The starting design is an 87-residue minibinder that rests two helices against coenzyme F420-0:L-glutamate ligase. Every structure and binding outcome here is a computed estimate, and none has been tested in the lab.

Target sequence: MEVIPVRVAGDIVAGSRLDGIILGALAESRVELAGADVVVIAQKIVSKAEGRVVDLDSVKPSQRARKLALQLRKDPRIVELILQESKEVVKIQNGIIITETRHGLVCANSGVDQSNLAGRDSAVLLPKDPDASAKKLHALFLKKTGKDVAVIITDTFGRPFREGQVNVAIGVAGLRPIKSYIGKKDMFGRKLHVTEIAVADEIASAAELVMNKSDGVPVAIVRGLKFDKDDRASAKPLVRPKKNDLFRHPKKG

Starting binder: GRDKSRVLTDAEFYELLYEVLKIFLQNARYGESIEEVREDFIMVLQLHFNEAEIARVLRELGVDLGNPTEDSLAKIRAFYRRLERAR

Computed backbone of the complex, before any changes:
């Protein structure tokens, strides 16, 4: 198995053709896509290309956002964007807001990331539909190269019970995101229950090891991995249904 | 929210006050009326400080919440700038 970093020079702006940019960066490094490669792409460049950068001076916070911002000790313009990007506020505790995004992801701040671009305050929103973004790139790579590669769009999330963040798959095309192991036995010869591995998340995390949260390395190629192809794949199976989520009690007020 | 039953040191008190005034003043730019901004100030104090701490804040600012004026907002801004310079 190889994990190949892909350097992307220059700024990504709304309307940038990521397929062409990534293929150009690969050609510059003398790397060609191969069948069954996995192209792992940081959500930030997908968001930028899709026009998901918002000038904060253009945001007029609602009364709800203003009141909540006082509680969270956050910029009311950022809270306005968090609320606009959320289907549901899941939890607020210790100045942290956890939401379900309109695409169904559960994360801090609806994935809204504040930044400063050219001396102006801005926010980067998640792609509206990361699975659609992945499918589009999957189709474009196939069309332009003849190679059937999988695409994973990745972002950095915290996780319950453990310190530190990991990269997870928020958009998936061309690979089955969960692998099932049936009939395996432990060291005592007892049949294991069904073990399901979030292989898309494992690939996203492995890719992060060479991307190093670097703006200059927003892409990695994972090569030589065996995976199940799936033309109908999405990241949705990786998200636990609300009713089955131990941390999202509909409760109980 | 913090445990408001725990007594803050002076350093902790002024650090929290600095952050609270910073967020309040940023938020106040979007207020639709002076009455709304006053209510916002009361709310942010109640969210982050206990009653004794609120009384201390108001005393140090020289602000009377019962009779808000544009002078009250100017006093809050002036106090915030003093805290900012001391950092």
């Amino acid at each position: 198995m190889e994990v190949i970093p892909v350097r992307v020079a220059g700024d990504i702006v709304a309307g940038s053709r990521l397929d062409g940019i990534i293929l150009g960066a690969l050609a510059e490094s003398r790397v060609e896509l191969a069948g069954a490669d996995v192209v792992v792409i940081a959500q930030k460049i997908v968001s930028k290309a899709e026009g998901r950068v918002v000038d904060l001076d253009s945001v007029k916070p609602s009364q709800r956002a203003r009141k909540l911002a006082l509680q969270l000790r956050k910029d009311p313009r950022i809270v306005e964007l968090i609320l606009q990007e959320s289907k549901e506020v899941v939890k607020i505790q210790n100045g942290i807001i956890i939401t379900e995004t309109r695409h169904g992801l559960v994360c801090a701040n609806s994935g809204v990331d504040q930044s400063n671009l050219a001396g102006r305050d801005s926010a980067v929103l998640l792609p509206k539909d990361p699975d659609a973004s992945a499918k589009k790139l999957h189709a474009l790579f196939l069309k332009k190269t003849g190679k059937d590669v999988a695409v994973i769009i990745t972002d950095t999330f915290g996780r319950p019970f453990r310190e530190g963040q990991v990269n997870v798959a928020i958009g998936v095309a061309g690979l089955r995101p969960i692998k099932s192991y049936i009939g395996k036995k432990d060291m005592f010869g007892r049949k294991l229950h069904v073990t399901e591995i979030a292989v898309a998340d494992e690939i996203a995390s492995a890719a992060e090891l060479v991307m190093n949260k670097s703006d200059g390395v927003p892409v990695a190629i994972v090569r030589g991995l065996k995976f199940d192809k799936d033309d109908r794949a999405s990241a949705k199976p990786l998200v636990r249904p609300k009713k089955n989520d131990l941390f999202r009690h509909p409760k109980k007020g | 929210g913090r445990d408001k039953s725990r007594v803050l040191t002076d350093a902790e008190f002024y650090e929290l006050l600095y952050e609270v005034l910073k967020i309040f003043l940023q938020n106040a730019r979007y207020g639709e009326s002076i009455e709304e901004v006053r209510e916002d100030f009361i709310m942010v104090l109640q969210l982050h400080f206990n009653e004794a701490e609120i009384a201390r804040v108001l005393r140090e600012l020289g602000v009377d919440l019962g009779n808000p004026t544009e002078d009250s907002l100017a006093k809050i801004r002036a106090f915030y700038r003093r805290l900012e310079r001391a950092r």

On the binder's first helix, Ile23, Gln26, Asn27 and Tyr30 lie across a patch of helix and loop that includes the target's Arg66, Leu70, Arg73 and Pro76. The second helix gathers Met43, Val44 and Leu47 around the same leucine, while Glu36 and Asp40 pair with positive charges nearby. Each candidate adds one mutation to the baseline, meaning the best design so far.

## Candidate 1: Q26Y

Q26Y, on the first helix, gives a predicted interface that is likely worse than the starting design's. The binder's Gln26 hydrogen-bonds to the target's Asp75 and lies against both Asp75 and Pro76. The tyrosine version cannot be placed reliably, so its contacts are unknown. A bulky, rigid ring may fit poorly here, and the baseline keeps its glutamine.

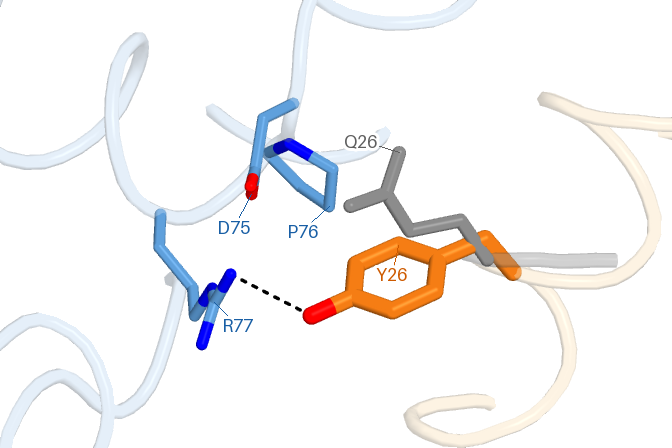
Q26Y, with the old side chain in gray, the new one in orange, and the target's Asp75, Pro76 and Arg77 in blue. In every panel, a dashed line is a polar contact in that particular model; only those that persist from model to model count as bonds in the text.

## Candidate 2: V44A

V44A, on the second helix, is predicted to bind more tightly than the baseline. Valine and alanine both touch the target's Leu70, so the contacts alone don't explain the gain. Alanine favors helices more than valine does, and its smaller size may let its neighbors settle around the leucine. V44A joins the baseline.

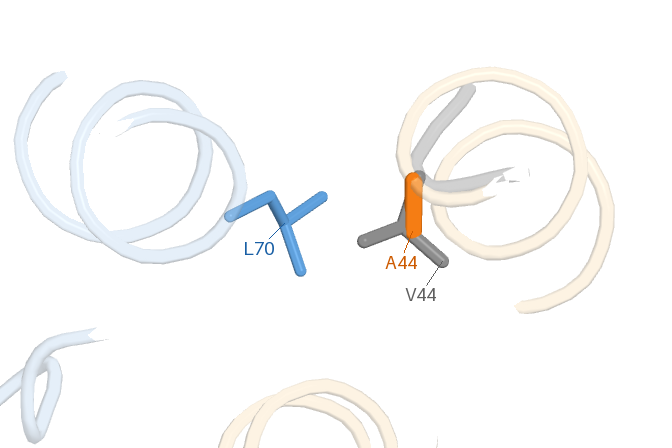
V44A beside the target's Leu70.

## Candidate 3: E19T

Introducing E19T into the first helix leaves predicted affinity about the same. In this baseline, the binder's Glu19 only grazes the target's Arg73, and threonine rests against that same arginine. Elsewhere, the binder's Ile23 and Gln26 gain contacts, while Asn27 and Tyr30 lose some. A negative charge seems dispensable at this position, but with nothing gained, Glu19 stays.

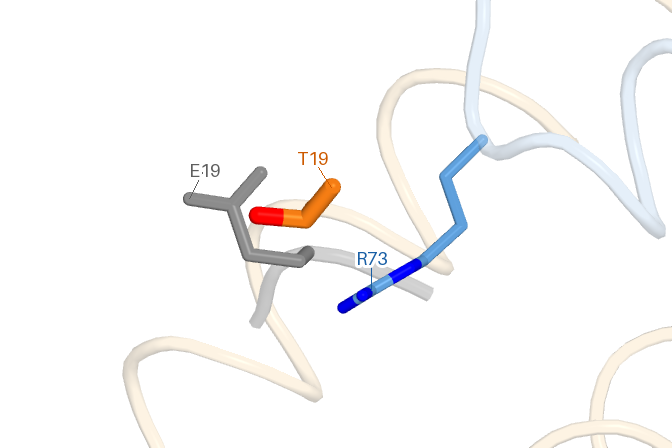
E19T next to the target's Arg73.

## Candidate 4: D40E

With D40E in the second helix, the modeled binder appears to match the baseline. Its Asp40 forms salt bridges with the target's Arg66 and Lys67 and touches Leu70. Glutamate, one carbon longer, keeps Arg66 and Leu70 but lets go of Lys67, amid small shifts along the first helix. Keeping an acid near these positive charges may matter more than the exact pairing. The baseline is unchanged.

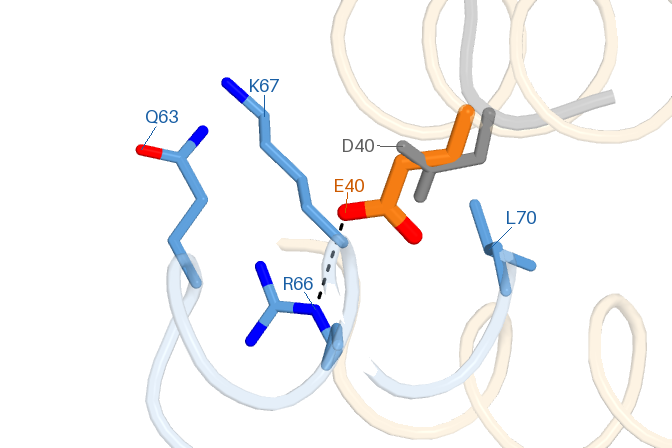
D40E with the target's Gln63, Arg66, Lys67 and Leu70.

## Candidate 5: N27V

The computed interface for N27V is likely better than the baseline's. Asn27, on the binder's first helix, hydrogen-bonds with the target's Arg66 and lies against Arg66 and Leu70. Valine gives up the hydrogen bonds, keeps both packing partners and adds the target's Pro76. The binder's Asp40 also loses its salt bridge to Arg66.

Why might that trade pay? A polar group must shed water to enter an interface, and its new hydrogen bonds may barely repay the cost. A compact nonpolar side chain plausibly suits the space between a leucine and a proline better. N27V is carried forward.

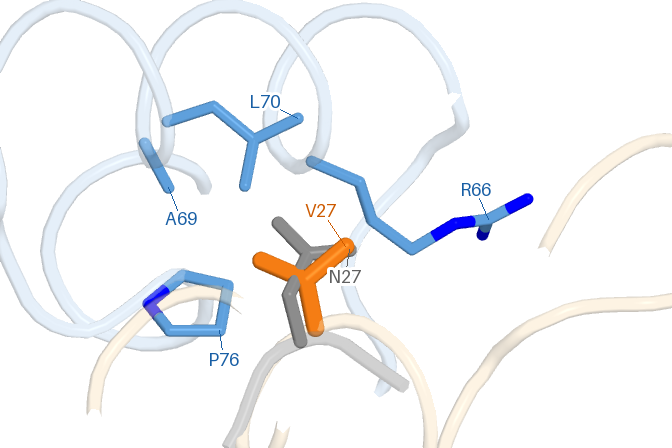
N27V among the target's Arg66, Ala69, Leu70 and Pro76.

## Candidate 6: Q26M

Q26M is expected to make the binder tighter than the baseline. By this point, its Gln26 touches only the target's Pro76, without the earlier hydrogen bond to Asp75. Methionine lies against both, although the binder's Tyr30 slips off Pro76. A flexible, nonpolar chain can probably follow this surface in a way that tyrosine's stiff ring cannot. Q26M enters the baseline.

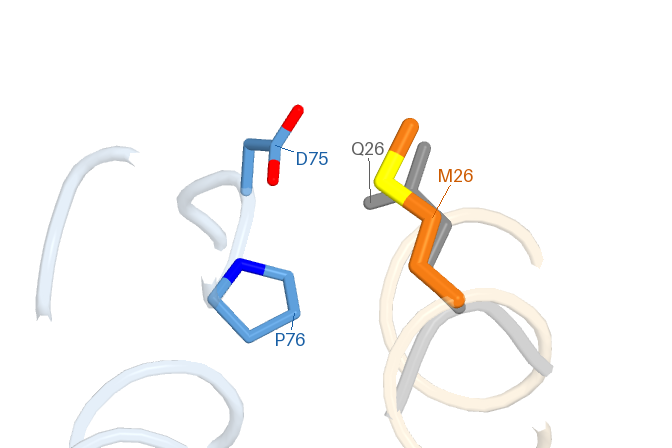
Q26M alongside the target's Asp75 and Pro76.

## Candidate 7: H48N

Putting H48N into the second helix makes little difference to predicted affinity. The binder's His48 hydrogen-bonds to the backbone of the target's Leu70 and leans on Arg73. Asparagine hydrogen-bonds to Arg73 instead, while the binder's Leu16 and Met43 lose touch with the target's Arg73 and Lys67, respectively. The new bond may offset those losses. His48 is retained.

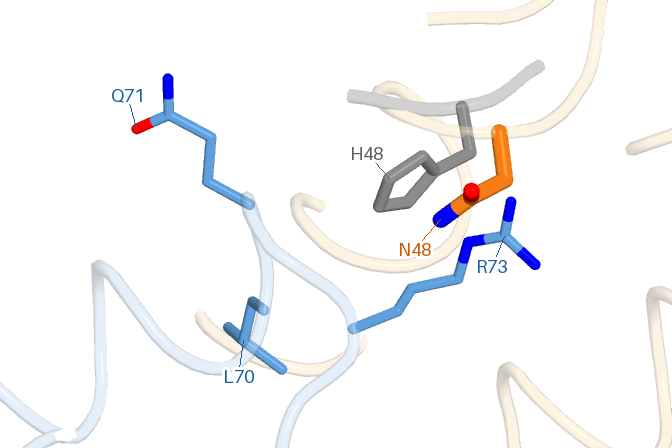
H48N near the target's Leu70, Gln71 and Arg73.

## Candidate 8: L16E

With L16E in place, the binder is predicted to perform much like the baseline. Leu16, on its first helix, rests against the target's Arg73, and glutamate turns that contact into a salt bridge. Arginine offers both a hydrocarbon stem and a charged tip, and engaging either seems about equally useful from here. The mutation is not kept.

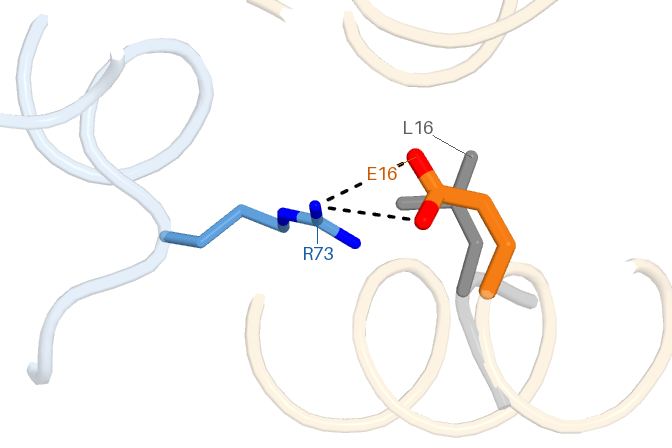
L16E and the target's Arg73.

## Candidate 9: I23V

I23V yields a modeled interface that is likely on a level with the baseline's. Ile23, on the binder's first helix, nestles among the target's Ala69, Leu70, Arg73 and Lys74, and valine reaches the same residues. Both side chains are branched and nonpolar, which probably explains why losing a carbon is tolerated. The baseline keeps Ile23.

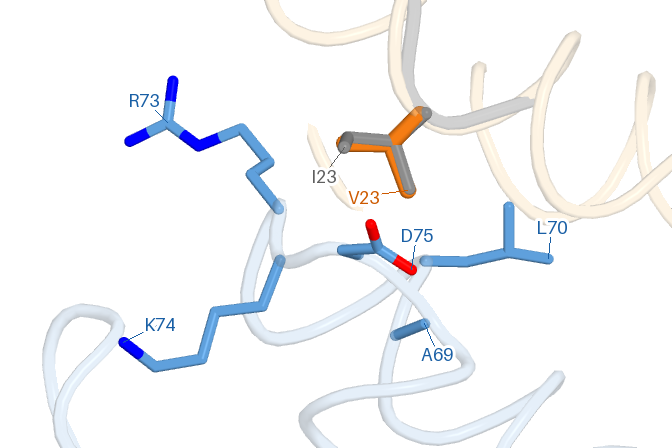
I23V with the target's Ala69, Leu70, Arg73, Lys74 and Asp75.

## Candidate 10: M43Q

M43Q is predicted to bind about as tightly as the baseline. From the second helix, the binder's Met43 spans the target's Lys67 and Leu70. Glutamine, similar in length but polar, holds on to Leu70 alone, suggesting that this position's contact with the lysine adds little. Met43 remains.

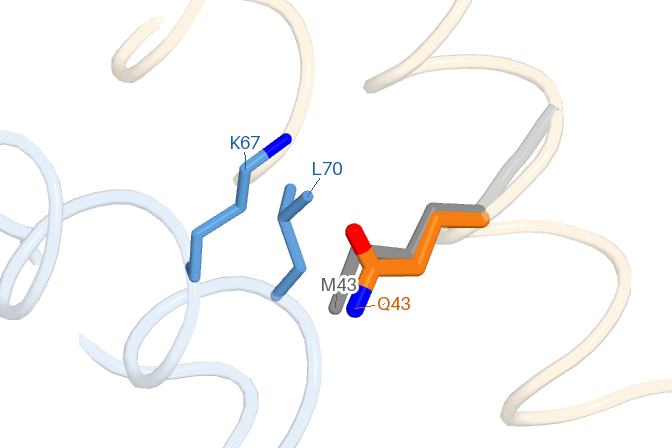
M43Q beside the target's Lys67 and Leu70.

## Candidate 11: V27I

Introducing V27I lowers the binder's predicted affinity. Isoleucine meets the target's Arg66, Leu70 and Pro76 just as valine does, so the visible changes lie elsewhere. The binder's Asp40 loses both its salt bridge to the target's Lys67 and its contact with Leu70, while Tyr30 picks up the target's Lys60. The extra carbon may nudge the binder out of position, implying that this site needs a small side chain as well as a nonpolar one. Val27 stays.

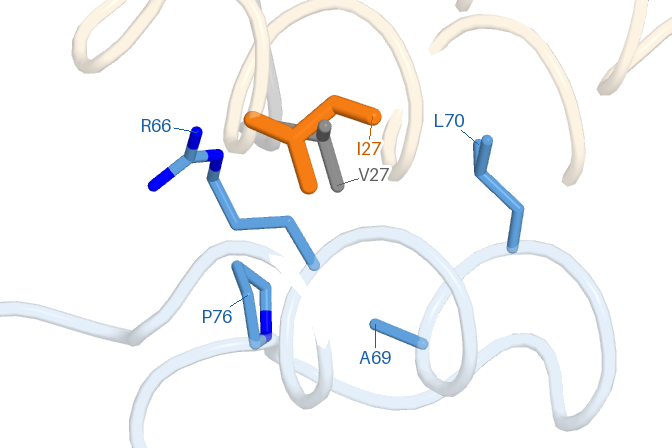
V27I amid the target's Arg66, Ala69, Leu70 and Pro76.

## Candidate 12: H48W

Carrying H48W, the binder appears to equal the baseline in predicted binding. Tryptophan, like histidine, has a ring NH, and it preserves both the hydrogen bond to the target's Leu70 backbone and the contact with Arg73. The binder's Leu16 loses touch with that arginine. Since asparagine fares similarly, position 48 seems to accept hydrogen-bonding side chains of quite different sizes. The baseline is unchanged.

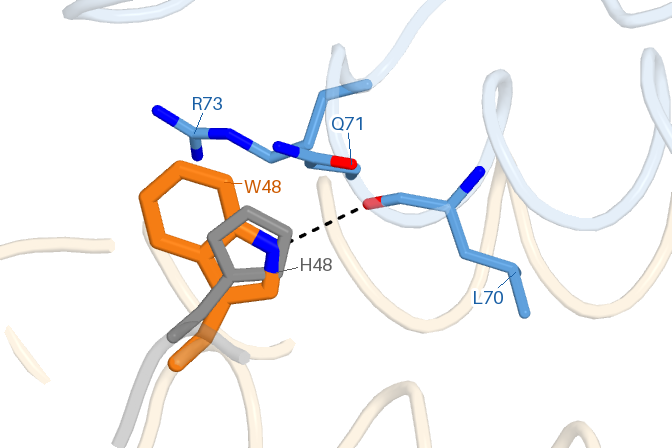
H48W next to the target's Leu70, Gln71 and Arg73.

## Candidate 13: I23W

The predicted interface for I23W is far worse than the baseline's. Tryptophan still touches the target's Arg73 and Lys74, but loses isoleucine's contacts with Ala69 and Leu70. The binder's Leu16 and Met26 also part from the target's Arg73 and Asp75, respectively, though Tyr30 regains Pro76. A niche that accepts isoleucine or valine is probably too small for a double ring. Ile23 is retained.

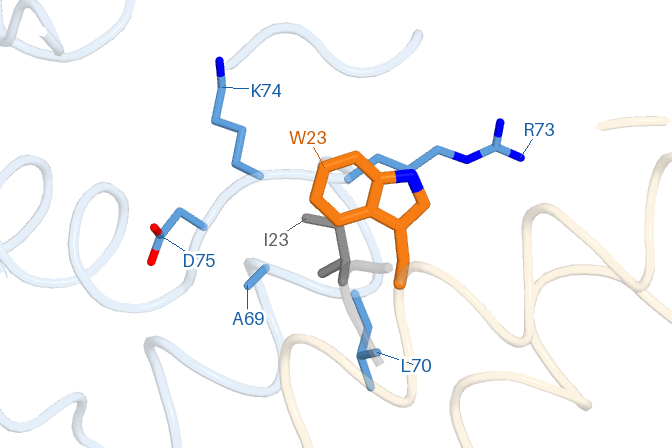
I23W by the target's Ala69, Leu70, Arg73, Lys74 and Asp75.

## Candidate 14: E36Y

E36Y is expected to bind far more loosely than the baseline. Glu36, on the binder's second helix, forms a salt bridge with the target's Arg66, whereas tyrosine finds no lasting contact with the target. Because the binder's Asp40 no longer pairs with Arg66, the mutation removes that arginine's remaining acidic partner, which may explain the size of the drop. Glu36 stays.

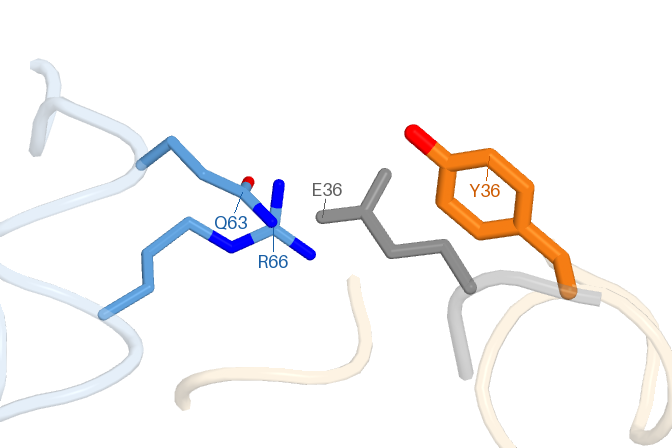
E36Y with the target's Gln63 and Arg66.

## Candidate 15: V20E

Introducing V20E into the first helix sharply reduces predicted affinity. The binder's Val20 only brushes the target's Arg73, and the glutamate version has no dependable modeled placement, so contacts cannot explain the result. One possibility is that valine supports the binder's own fold, in a spot where a charge is costly. The mutation is dropped.

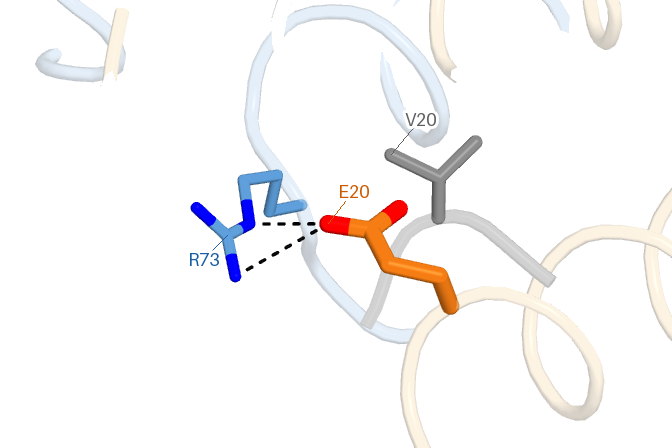
V20E near the target's Arg73.

## The best design and what the target wants

The highest-ranked design is candidate 6, which combines Q26M, N27V and V44A. It is predicted to bind far better than the starting design, and its interface is modeled with confidence.

Final binder: GRDKSRVLTDAEFYELLYEVLKIFLMVARYGESIEEVREDFIMALQLHFNEAEIARVLRELGVDLGNPTEDSLAKIRAFYRRLERAR

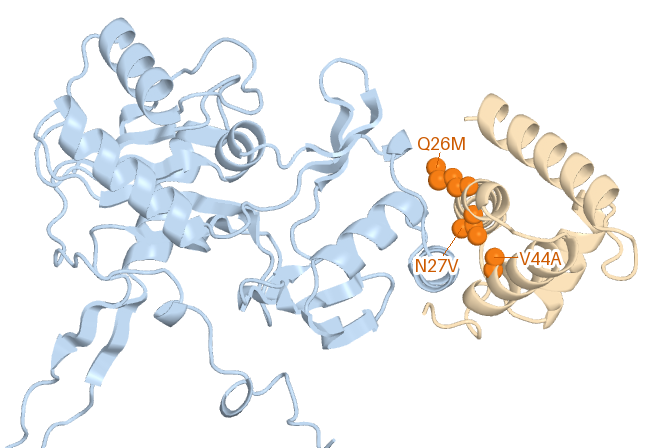
The final complex, with the target in pale blue, the binder in pale orange, and the side chains changed by Q26M, N27V and V44A as orange spheres.

The predictions favor closely fitted nonpolar side chains around the target's Leu70 and Pro76. On the binder's first helix, that means isoleucine or valine at 23, flexible methionine at 26 and compact valine at 27, with Tyr30 lying against the target's Pro61, Arg66 and Arg77. On the second helix, alanine is preferred over valine at 44. Met43 and Leu47 cover the target's Leu70, and glutamine serves about as well at 43.

Beside this patch, the predictions favor acids facing the target's positive charges, above all the binder's Glu36 opposite Arg66. Position 40 accepts either aspartate or glutamate. Binder positions 16, 19 and 48, around the target's Arg73, tolerate the substitutions tried without gaining from them.

The changes to avoid, according to the models, are large rings at 23 or 26, even the small step up to isoleucine at 27, tyrosine in place of the acid at 36, and glutamate in place of valine at 20.